# Minibinder design against a pyridoxamine 5'-phosphate oxidase family protein

The target was a pyridoxamine 5'-phosphate oxidase family protein from Actinomycetes.

Target sequence: MTGARLTELGRDEALKLLGSVELGRIVFTEHALPAIRPVNHIVDDEDVIIRSHTGAALTSSVDTVVAYEADDIDPRTHTGWSVIITGIARKVTDEAAIARYERALQPWVDRSMDQVLRIHAEFVTGFTLTGGPRG

Starting binder sequence: MSEEERELLREAYEIVDKLFDDLEKLDLKKVAKLYQRLMALGTIPAAALADTLALAVSRVYSMTEEEKAIERAFLEGAVEALEREFRQ

Modelled complex:
């Protein structure tokens, strides 16, 4: 150990931390291999909601099992947290839900073909790193 | 638990160990095959392990020791979760 303390997060705390940041990355299968893309997200209850920065790049993830990761590790102190959830990515098609989510998600790049996906957090893992003595 | 499932877990543990303890010997073709085999199982724990492994491999060359500890914990936990599923 390097002096830091690693602690496993419970589901509720992990989802709360995941919702405290706006950027993460989705991992999905493309041509039988993993693809990893940065996207903006919010957490709604136990669902991760994302809007694509690159539009069509996420089409192959719809109705497949994906992972979503976000973290906030301080590069100076090497403390913070990381969370990974795994679940099925579904396209959001309800117009009221889409409108609500688009207001909450501020895209970094405005693209006319953006999709809104929902990933229910079926499997949640997370860890915190806290400083060692006097850290 | 089947012979095939035991072999899969053994390969997963071996890859996790190489990733953090002997990165020079990591075989990316074996990693890709493990990913494909895990995703083919079609279960949440298998996909969690596959995608957690992909994340780890994508950033291992730039991780600090603290980040490696977190990543190793994710992977070991994911392997353990898959093992529990196989034993049901």
């Amino acid at each position: 150990m390097t002096g830091a303390r690693l602690t496993e997060l419970g589901r509720d705390e992990a989802l709360k931390l995941l919702g405290s940041v706006e950027l993460g990355r989705i991992v999905f299968t493309e041509h039988a291999l993993p693809a990893i893309r940065p996207v903006n997200h919010i957490v709604d209850d136990e669902d991760v909601i994302i809007r694509s920065h690159t539009g069509a790049a996420l089409t192959s993830s719809v109705d497949t099992v994906v992972a979503y990761e976000a973290d906030d590790i301080d590069p100076r102190t090497h403390t913070g947290w990381s969370v990974i959830i795994t679940g099925i990515a579904r396209k959001v098609t309800d117009e009221a839900a889409i409108a609500r989510y688009e207001r909450a998600l501020q895209p970094w790049v405005d693209r006319s073909m953006d999709q809104v996906l929902r990933i229910h957090a079926e499997f949640v893992t997370g860890f915190t790193l806290t400083g060692g003595p006097r850290g | 638990m089947s012979e095939e499932e035991r072999e899969l877990l053994r390969e997963a543990y071996e890859i996790v160990d190489k990733l953090f303890d002997d990165l020079e010997k990591l075989d990316l073709k074996k990693v890709a095959k493990l990913y494909q085999r895990l995703m083919a199982l079609g279960t949440i724990p298998a996909a969690a392990l596959a995608d957690t492994l992909a994340l780890a491999v994508s950033r291992v060359y730039s991780m600090t020791e603290e980040e490696k500890a977190i990543e190793r914990a994710f992977l070991e936990g994911a392997v353990e979760a898959l093992e529990r599923e196989f034993r049901q």

All structures and effects on binding described here were computed predictions, not measurements.

## 1. Y35->F and I70->V

Binder Y35, in helix 2, hydrogen-bonded to target T29 and lay against L33 and P34. Binder I70, in helix 4, contacted target L6 and L129. Predicted binding was far weaker, with no reliable placement of the binder. Losing either the tyrosine hydroxyl or some hydrophobic bulk could have been responsible.

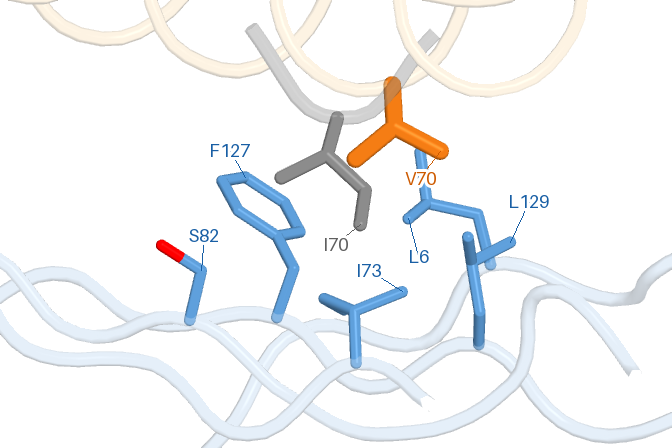
I70->V (old side chain gray, new orange, target blue), overlaid on the earlier pose near target L6 and L129. Here and below, any dashes link polar atoms that lie close in one sampled model; a bond that most other predictions lack is treated as absent in the text.

## 2. R59->N and A69->I

Binder R59, in helix 3, formed salt bridges with target E69 and D71, close to the like-charged R25. Binder A69, in helix 4, grazed target L6. The pair weakened predicted binding greatly and left the pose uncertain. Neutral asparagine cannot form salt bridges, which may have mattered.

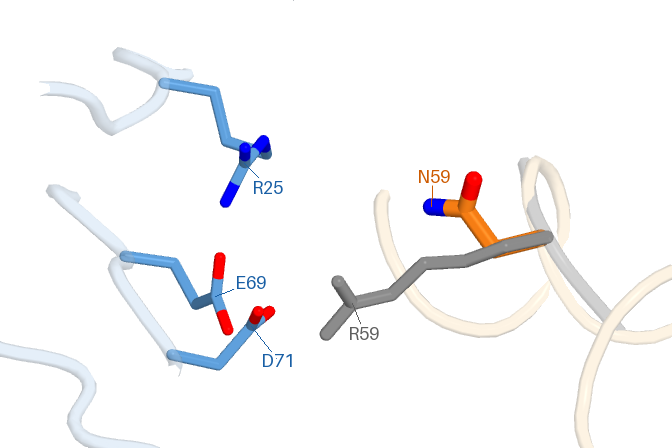
R59->N overlaid on the earlier pose, with target R25, E69 and D71.

## 3. E66->V and A73->L

In binder helix 4, E66 hydrogen-bonded to target H78 and touched L129, while A73 sat against target F127. Predicted binding became much weaker, and no dependable complex emerged. Leucine may have crowded F127, though the valine could also have contributed.

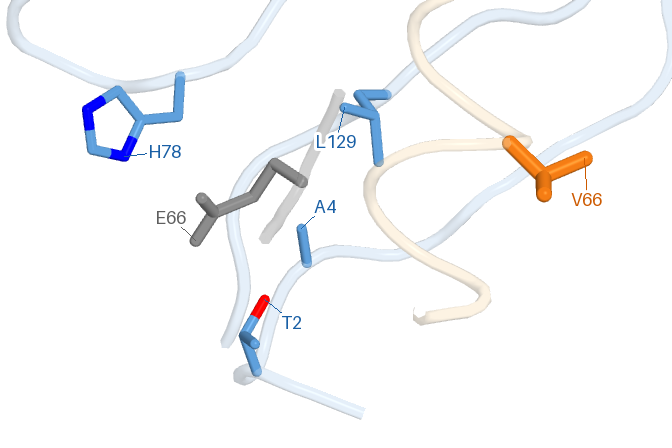
E66->V overlaid on the earlier pose, with target H78 and L129.

## 4. M39->F and E66->G

Binder M39, in helix 2, brushed target T29 and V65, and E66 held target H78. This variant had far weaker predicted binding and no trustworthy pose. The ring may have fitted poorly, or glycine may have loosened helix 4.

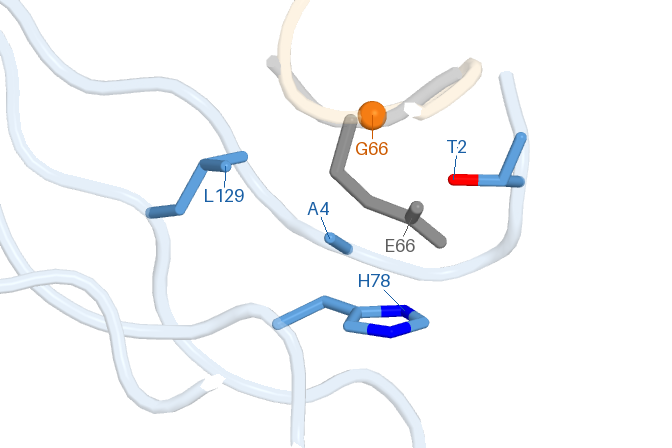
E66->G overlaid on the earlier pose, near target H78 and L129.

## 5. D51->F and A73->R

Binder D51, in helix 3, touched target V27 and A67 and hydrogen-bonded to the A67 backbone. Binder A73 faced target F127. Binding was predicted to be much weaker, and the binder could not be placed with confidence. Both substitutions added bulk at the interface, so either might have obstructed it.

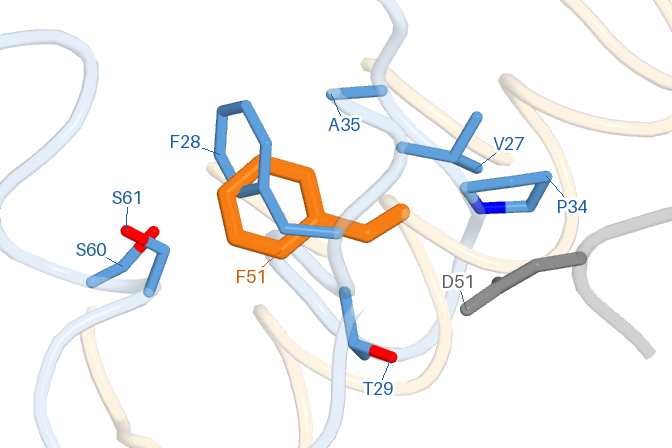
D51->F overlaid on the earlier pose, with target V27, F28, T29 and P34.

## 6. A47->I and E66->W

Binder A47, in helix 3, rested on target V65, and E66 lay against target H78 and L129. Predicted binding weakened sharply, without a credible pose. One or both larger side chains may have lacked room.

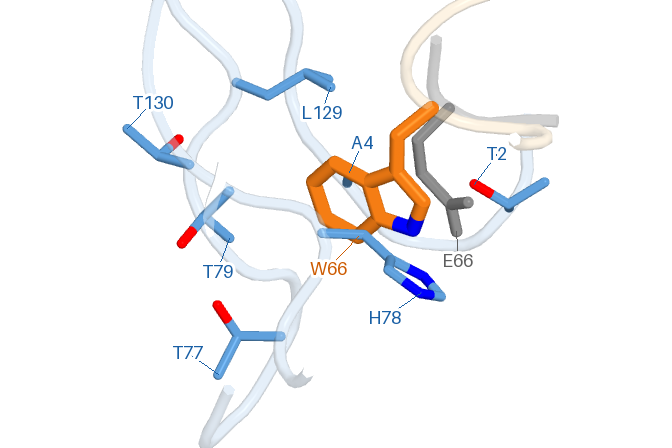
E66->W overlaid on the earlier pose, with target T77, H78 and L129.

## 7. A69->I and E71->N

In binder helix 4, A69 only just reached target L6, and E71 had no lasting contact with the target. Predicted binding was stronger, and this variant became the working design.

Binder I69 now nestled against target L6 as binder I70 lost that contact. Binder E66 gained target P75, while N71 stayed clear of the target. Better hydrophobic cover of L6 was a plausible cause, although the substitutions were not separated. The result also pointed to R59->N as the likelier problem in variant 2.

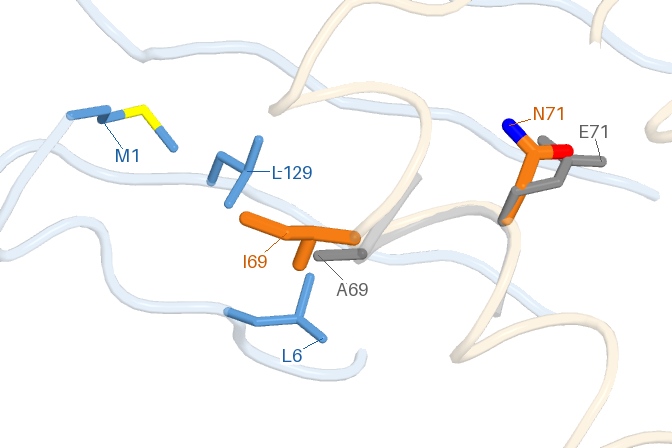
A69->I and E71->N, with target M1, L6 and L129.

## 8. I44->R and R59->N

Binder I44, in helix 3, contacted target V65, E122 and F123, and R59 paired with target E69 and D71. Against the new working design, predicted binding was far weaker and the pose unresolved. Placing a charge on a largely hydrophobic patch may have compounded the loss of the salt bridges.

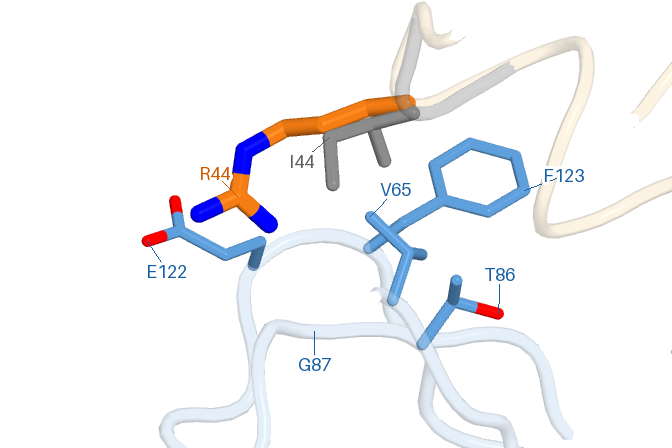
I44->R overlaid on the earlier pose, with target V65, E122 and F123.

## 9. A48->D and E66->Q

Binder A48, in helix 3, sat against target T86 and F123. Binder E66 touched target M1, P75 and L129 and hydrogen-bonded to H78. Much weaker predicted binding followed, with no convincing pose. Glutamine is a conservative replacement, so burying aspartate beside F123 seemed the likelier cause.

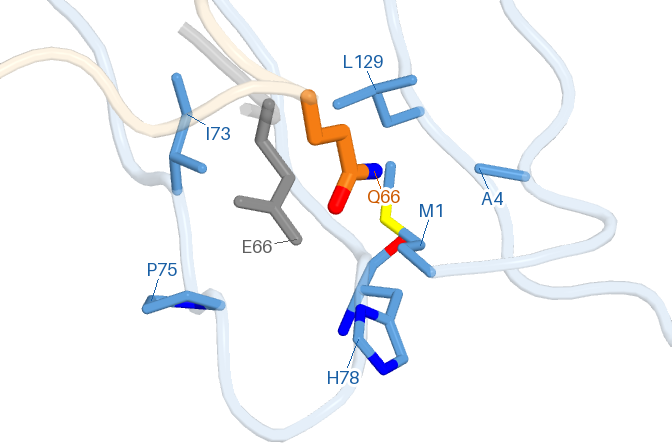
E66->Q overlaid on the earlier pose, with target P75, H78 and L129.

## 10. D51->F and A78->T

Binder D51 contacted target V27 and hydrogen-bonded to the backbone of target A67. Binder A78, in helix 4, made no consistent target contact. The pair gave stronger predicted binding and was kept in the working design.

Binder F51 gave up the hydrogen bond but spread across target V27, F28, V65, V66, A67 and T86, while T78 skimmed F123 and T125. An aromatic ring plausibly suited this mostly nonpolar strand surface, though either substitution could have helped. In hindsight, A73->R was the main suspect in variant 5.

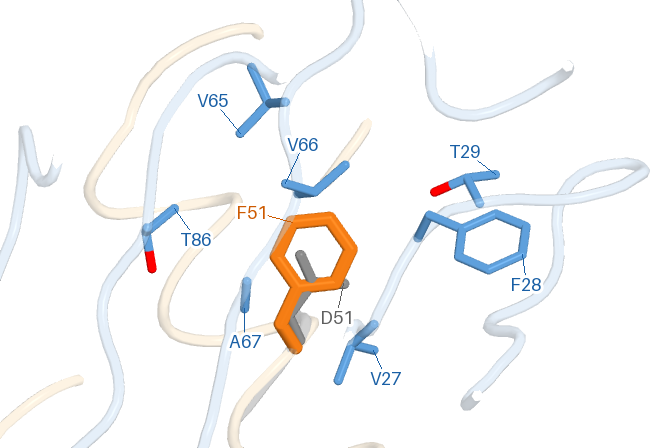
D51->F, with target V27, F28, V65, V66, A67 and T86.

## 11. F51->D and E67->G

Binder F51 covered the target patch around V27 and V65, and binder E67, in helix 4, lightly touched target I73. Predicted binding was about the same, so the working design was retained.

Binder D51 recovered its hydrogen bond to the target A67 backbone, and G67 made no regular contact. Binder I44 and A48 lost target F123, and L55 lost V27. The hydrogen bond may have offset the reduced packing, which cautioned against crediting F51 alone for the previous gain.

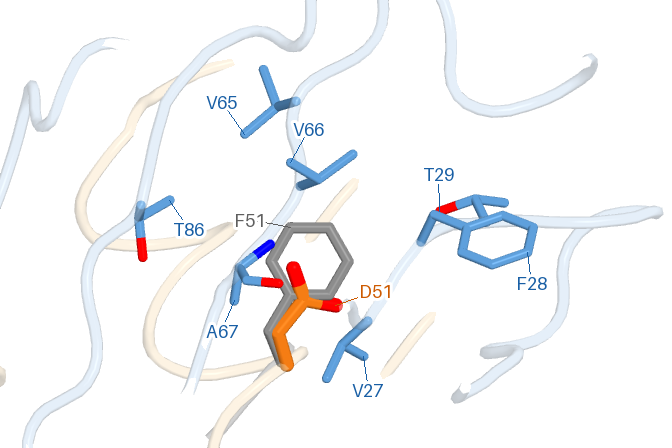
F51->D, with target V27, V65 and A67.

## 12. R59->E and E66->A

Binder R59 bridged to target E69 and D71 beside R25. Binder E66 contacted target I73, P75 and L129 and hydrogen-bonded to H78. Predicted binding hardly changed, and neither substitution was adopted.

Binder E59 formed a salt bridge with target R25, which binder L55 no longer touched. Binder A66 retained only contact with target H78. The target's mixed charges apparently offered a partner to either sign at position 59. The H78 hydrogen bond looked dispensable, at least in this pairing.

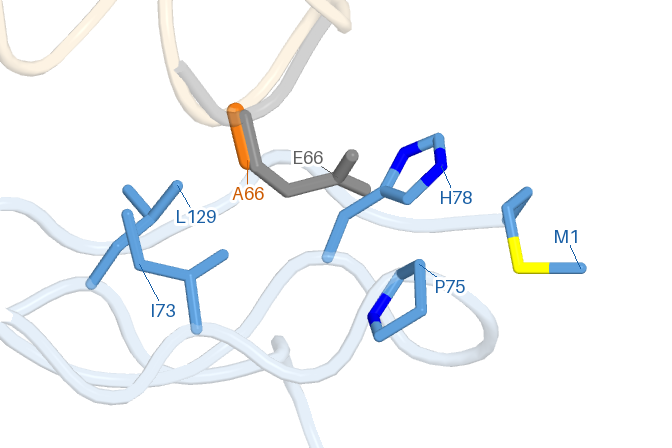
E66->A, with target I73, P75, H78 and L129.

## 13. Q36->F and F51->Y

Binder Q36, in helix 2, hydrogen-bonded to the backbone of target A32, and F51 lay on the patch around target V27. Binding was predicted to be weaker.

Binder F36 did not engage the target. Y51 kept most of the ring contacts, lost target T86, and hydrogen-bonded to T29 and the V65 backbone. The lost A32 bond may have outweighed these gains, or the new hydroxyl may have been costly to bury.

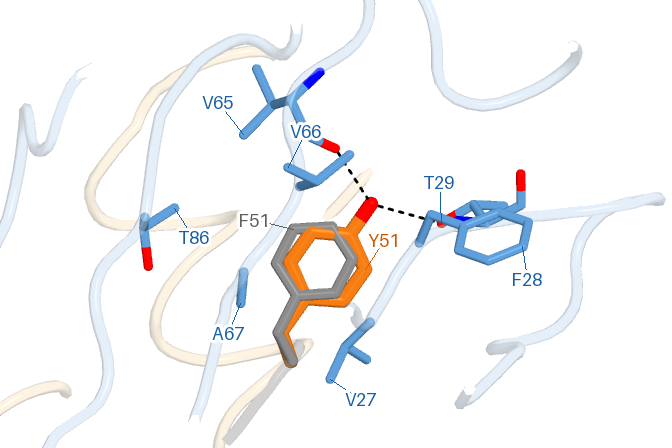
F51->Y, with target V27, T29, V65 and A67.

## 14. A48->V and E66->L

Binder A48 rested against target T86 and F123, while E66 bonded to target H78 and touched I73, P75 and L129. The variant showed far weaker predicted binding.

Binder V48 kept the same partners, but neighboring A47 lost target V65. L66 still touched target I73, H78 and L129, without the hydrogen bond or P75. Since alanine had been tolerated at 66, the branched valine may have nudged helix 3 off the surface.

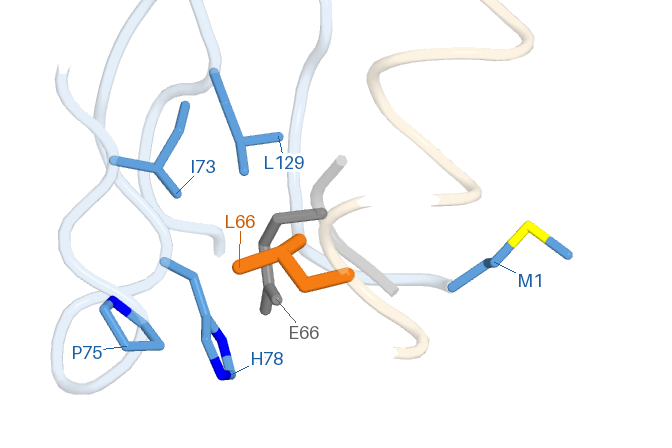
E66->L, with target I73, H78 and L129.

## 15. Q36->S and R59->N

Binder Q36 bonded to the target A32 backbone, and R59 paired with target E69 and D71. Together the substitutions made predicted binding much weaker.

Binder S36 scarcely reached target A32, and N59 had no stable partner. Binder I44 gained target E122, while F51 lost T86. The shorter side chains probably released two polar anchors. Unlike glutamate, asparagine offered no replacement salt bridge.

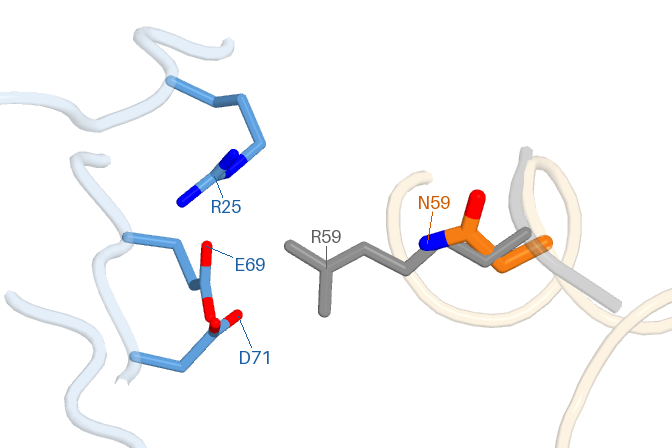
R59->N, with target R25, E69 and D71.

## 16. A32->P and Y35->L

In binder helix 2, A32 brushed target L33, and Y35 hydrogen-bonded to target T29 while covering L33 and P34. Predicted binding was weaker by a wide margin.

Binder P32 was out of contact, and L35 kept only target P34. Binder Q36 lost its bond to target A32, while F51 exchanged T86 for P34. Proline may have distorted the helix, and leucine could not supply tyrosine's hydrogen bond.

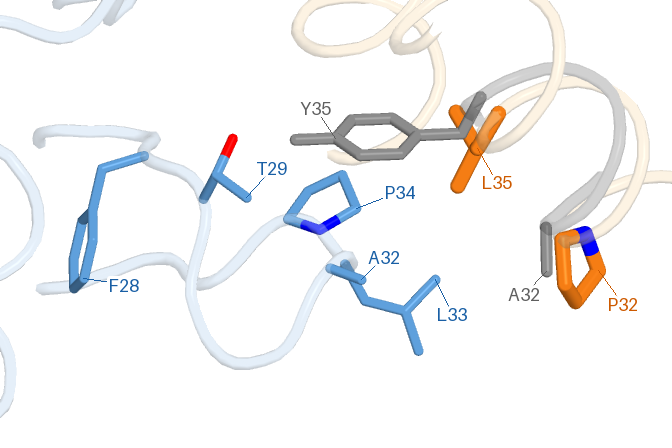
Y35->L and A32->P, with target T29, A32, L33 and P34.

## 17. M39->S and F51->V

Binder M39 grazed target T29, and F51 spanned the target surface from V27 to T86. The outcome was much weaker predicted binding.

Binder S39 lost touch with the target, and V51 reached only target V27 and A67. Valine offered neither phenylalanine's coverage nor aspartate's hydrogen bond, a possible explanation, although losing methionine may also have mattered.

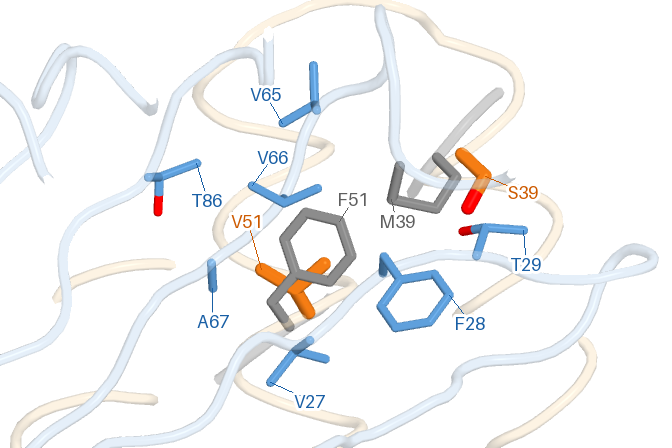
F51->V and M39->S, with target V27, T29, V65 and A67.

## Final design and what the target favored

The best design was variant 10, carrying D51->F, A69->I, E71->N and A78->T. It had a confidently modelled interface and stronger predicted binding than the start.

Final binder sequence: MSEEERELLREAYEIVDKLFDDLEKLDLKKVAKLYQRLMALGTIPAAALAFTLALAVSRVYSMTEEEKIINRAFLEGTVEALEREFRQ

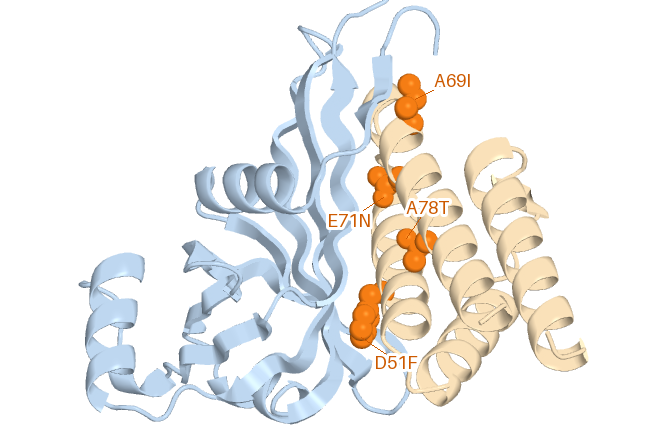
The final complex, with the target pale blue, the binder pale orange and side chains that differ from the start as orange spheres.

The predictions favored hydrophobic cover of the target's strands. Binder I44 lay on target V65 and F123, L55 on V27, I36 and I84, and I69 on L6. Binder F74 covered target S82 to I84 and T125 to F127. L55 and F74 were never varied, so their importance was inferred from contacts alone. Position 51 accepted either a broad phenylalanine or an aspartate bonding to the target backbone.

Around this core, the predictions favored binder Y35 and Q36 hydrogen-bonding to target T29 and A32, and a charged residue at binder 59 paired with target E69 and D71 or with R25. Binder E66 held target H78, although alanine was tolerated alongside R59->E.

The predictions argued against enlarging binder A47, A48 or A73, charging 44 or 48, placing asparagine at 59, valine at 51 or proline at 32, and removing the hydrogen-bonding groups at 35 and 36. Every variant combined two substitutions, so each of these preferences remained an inference.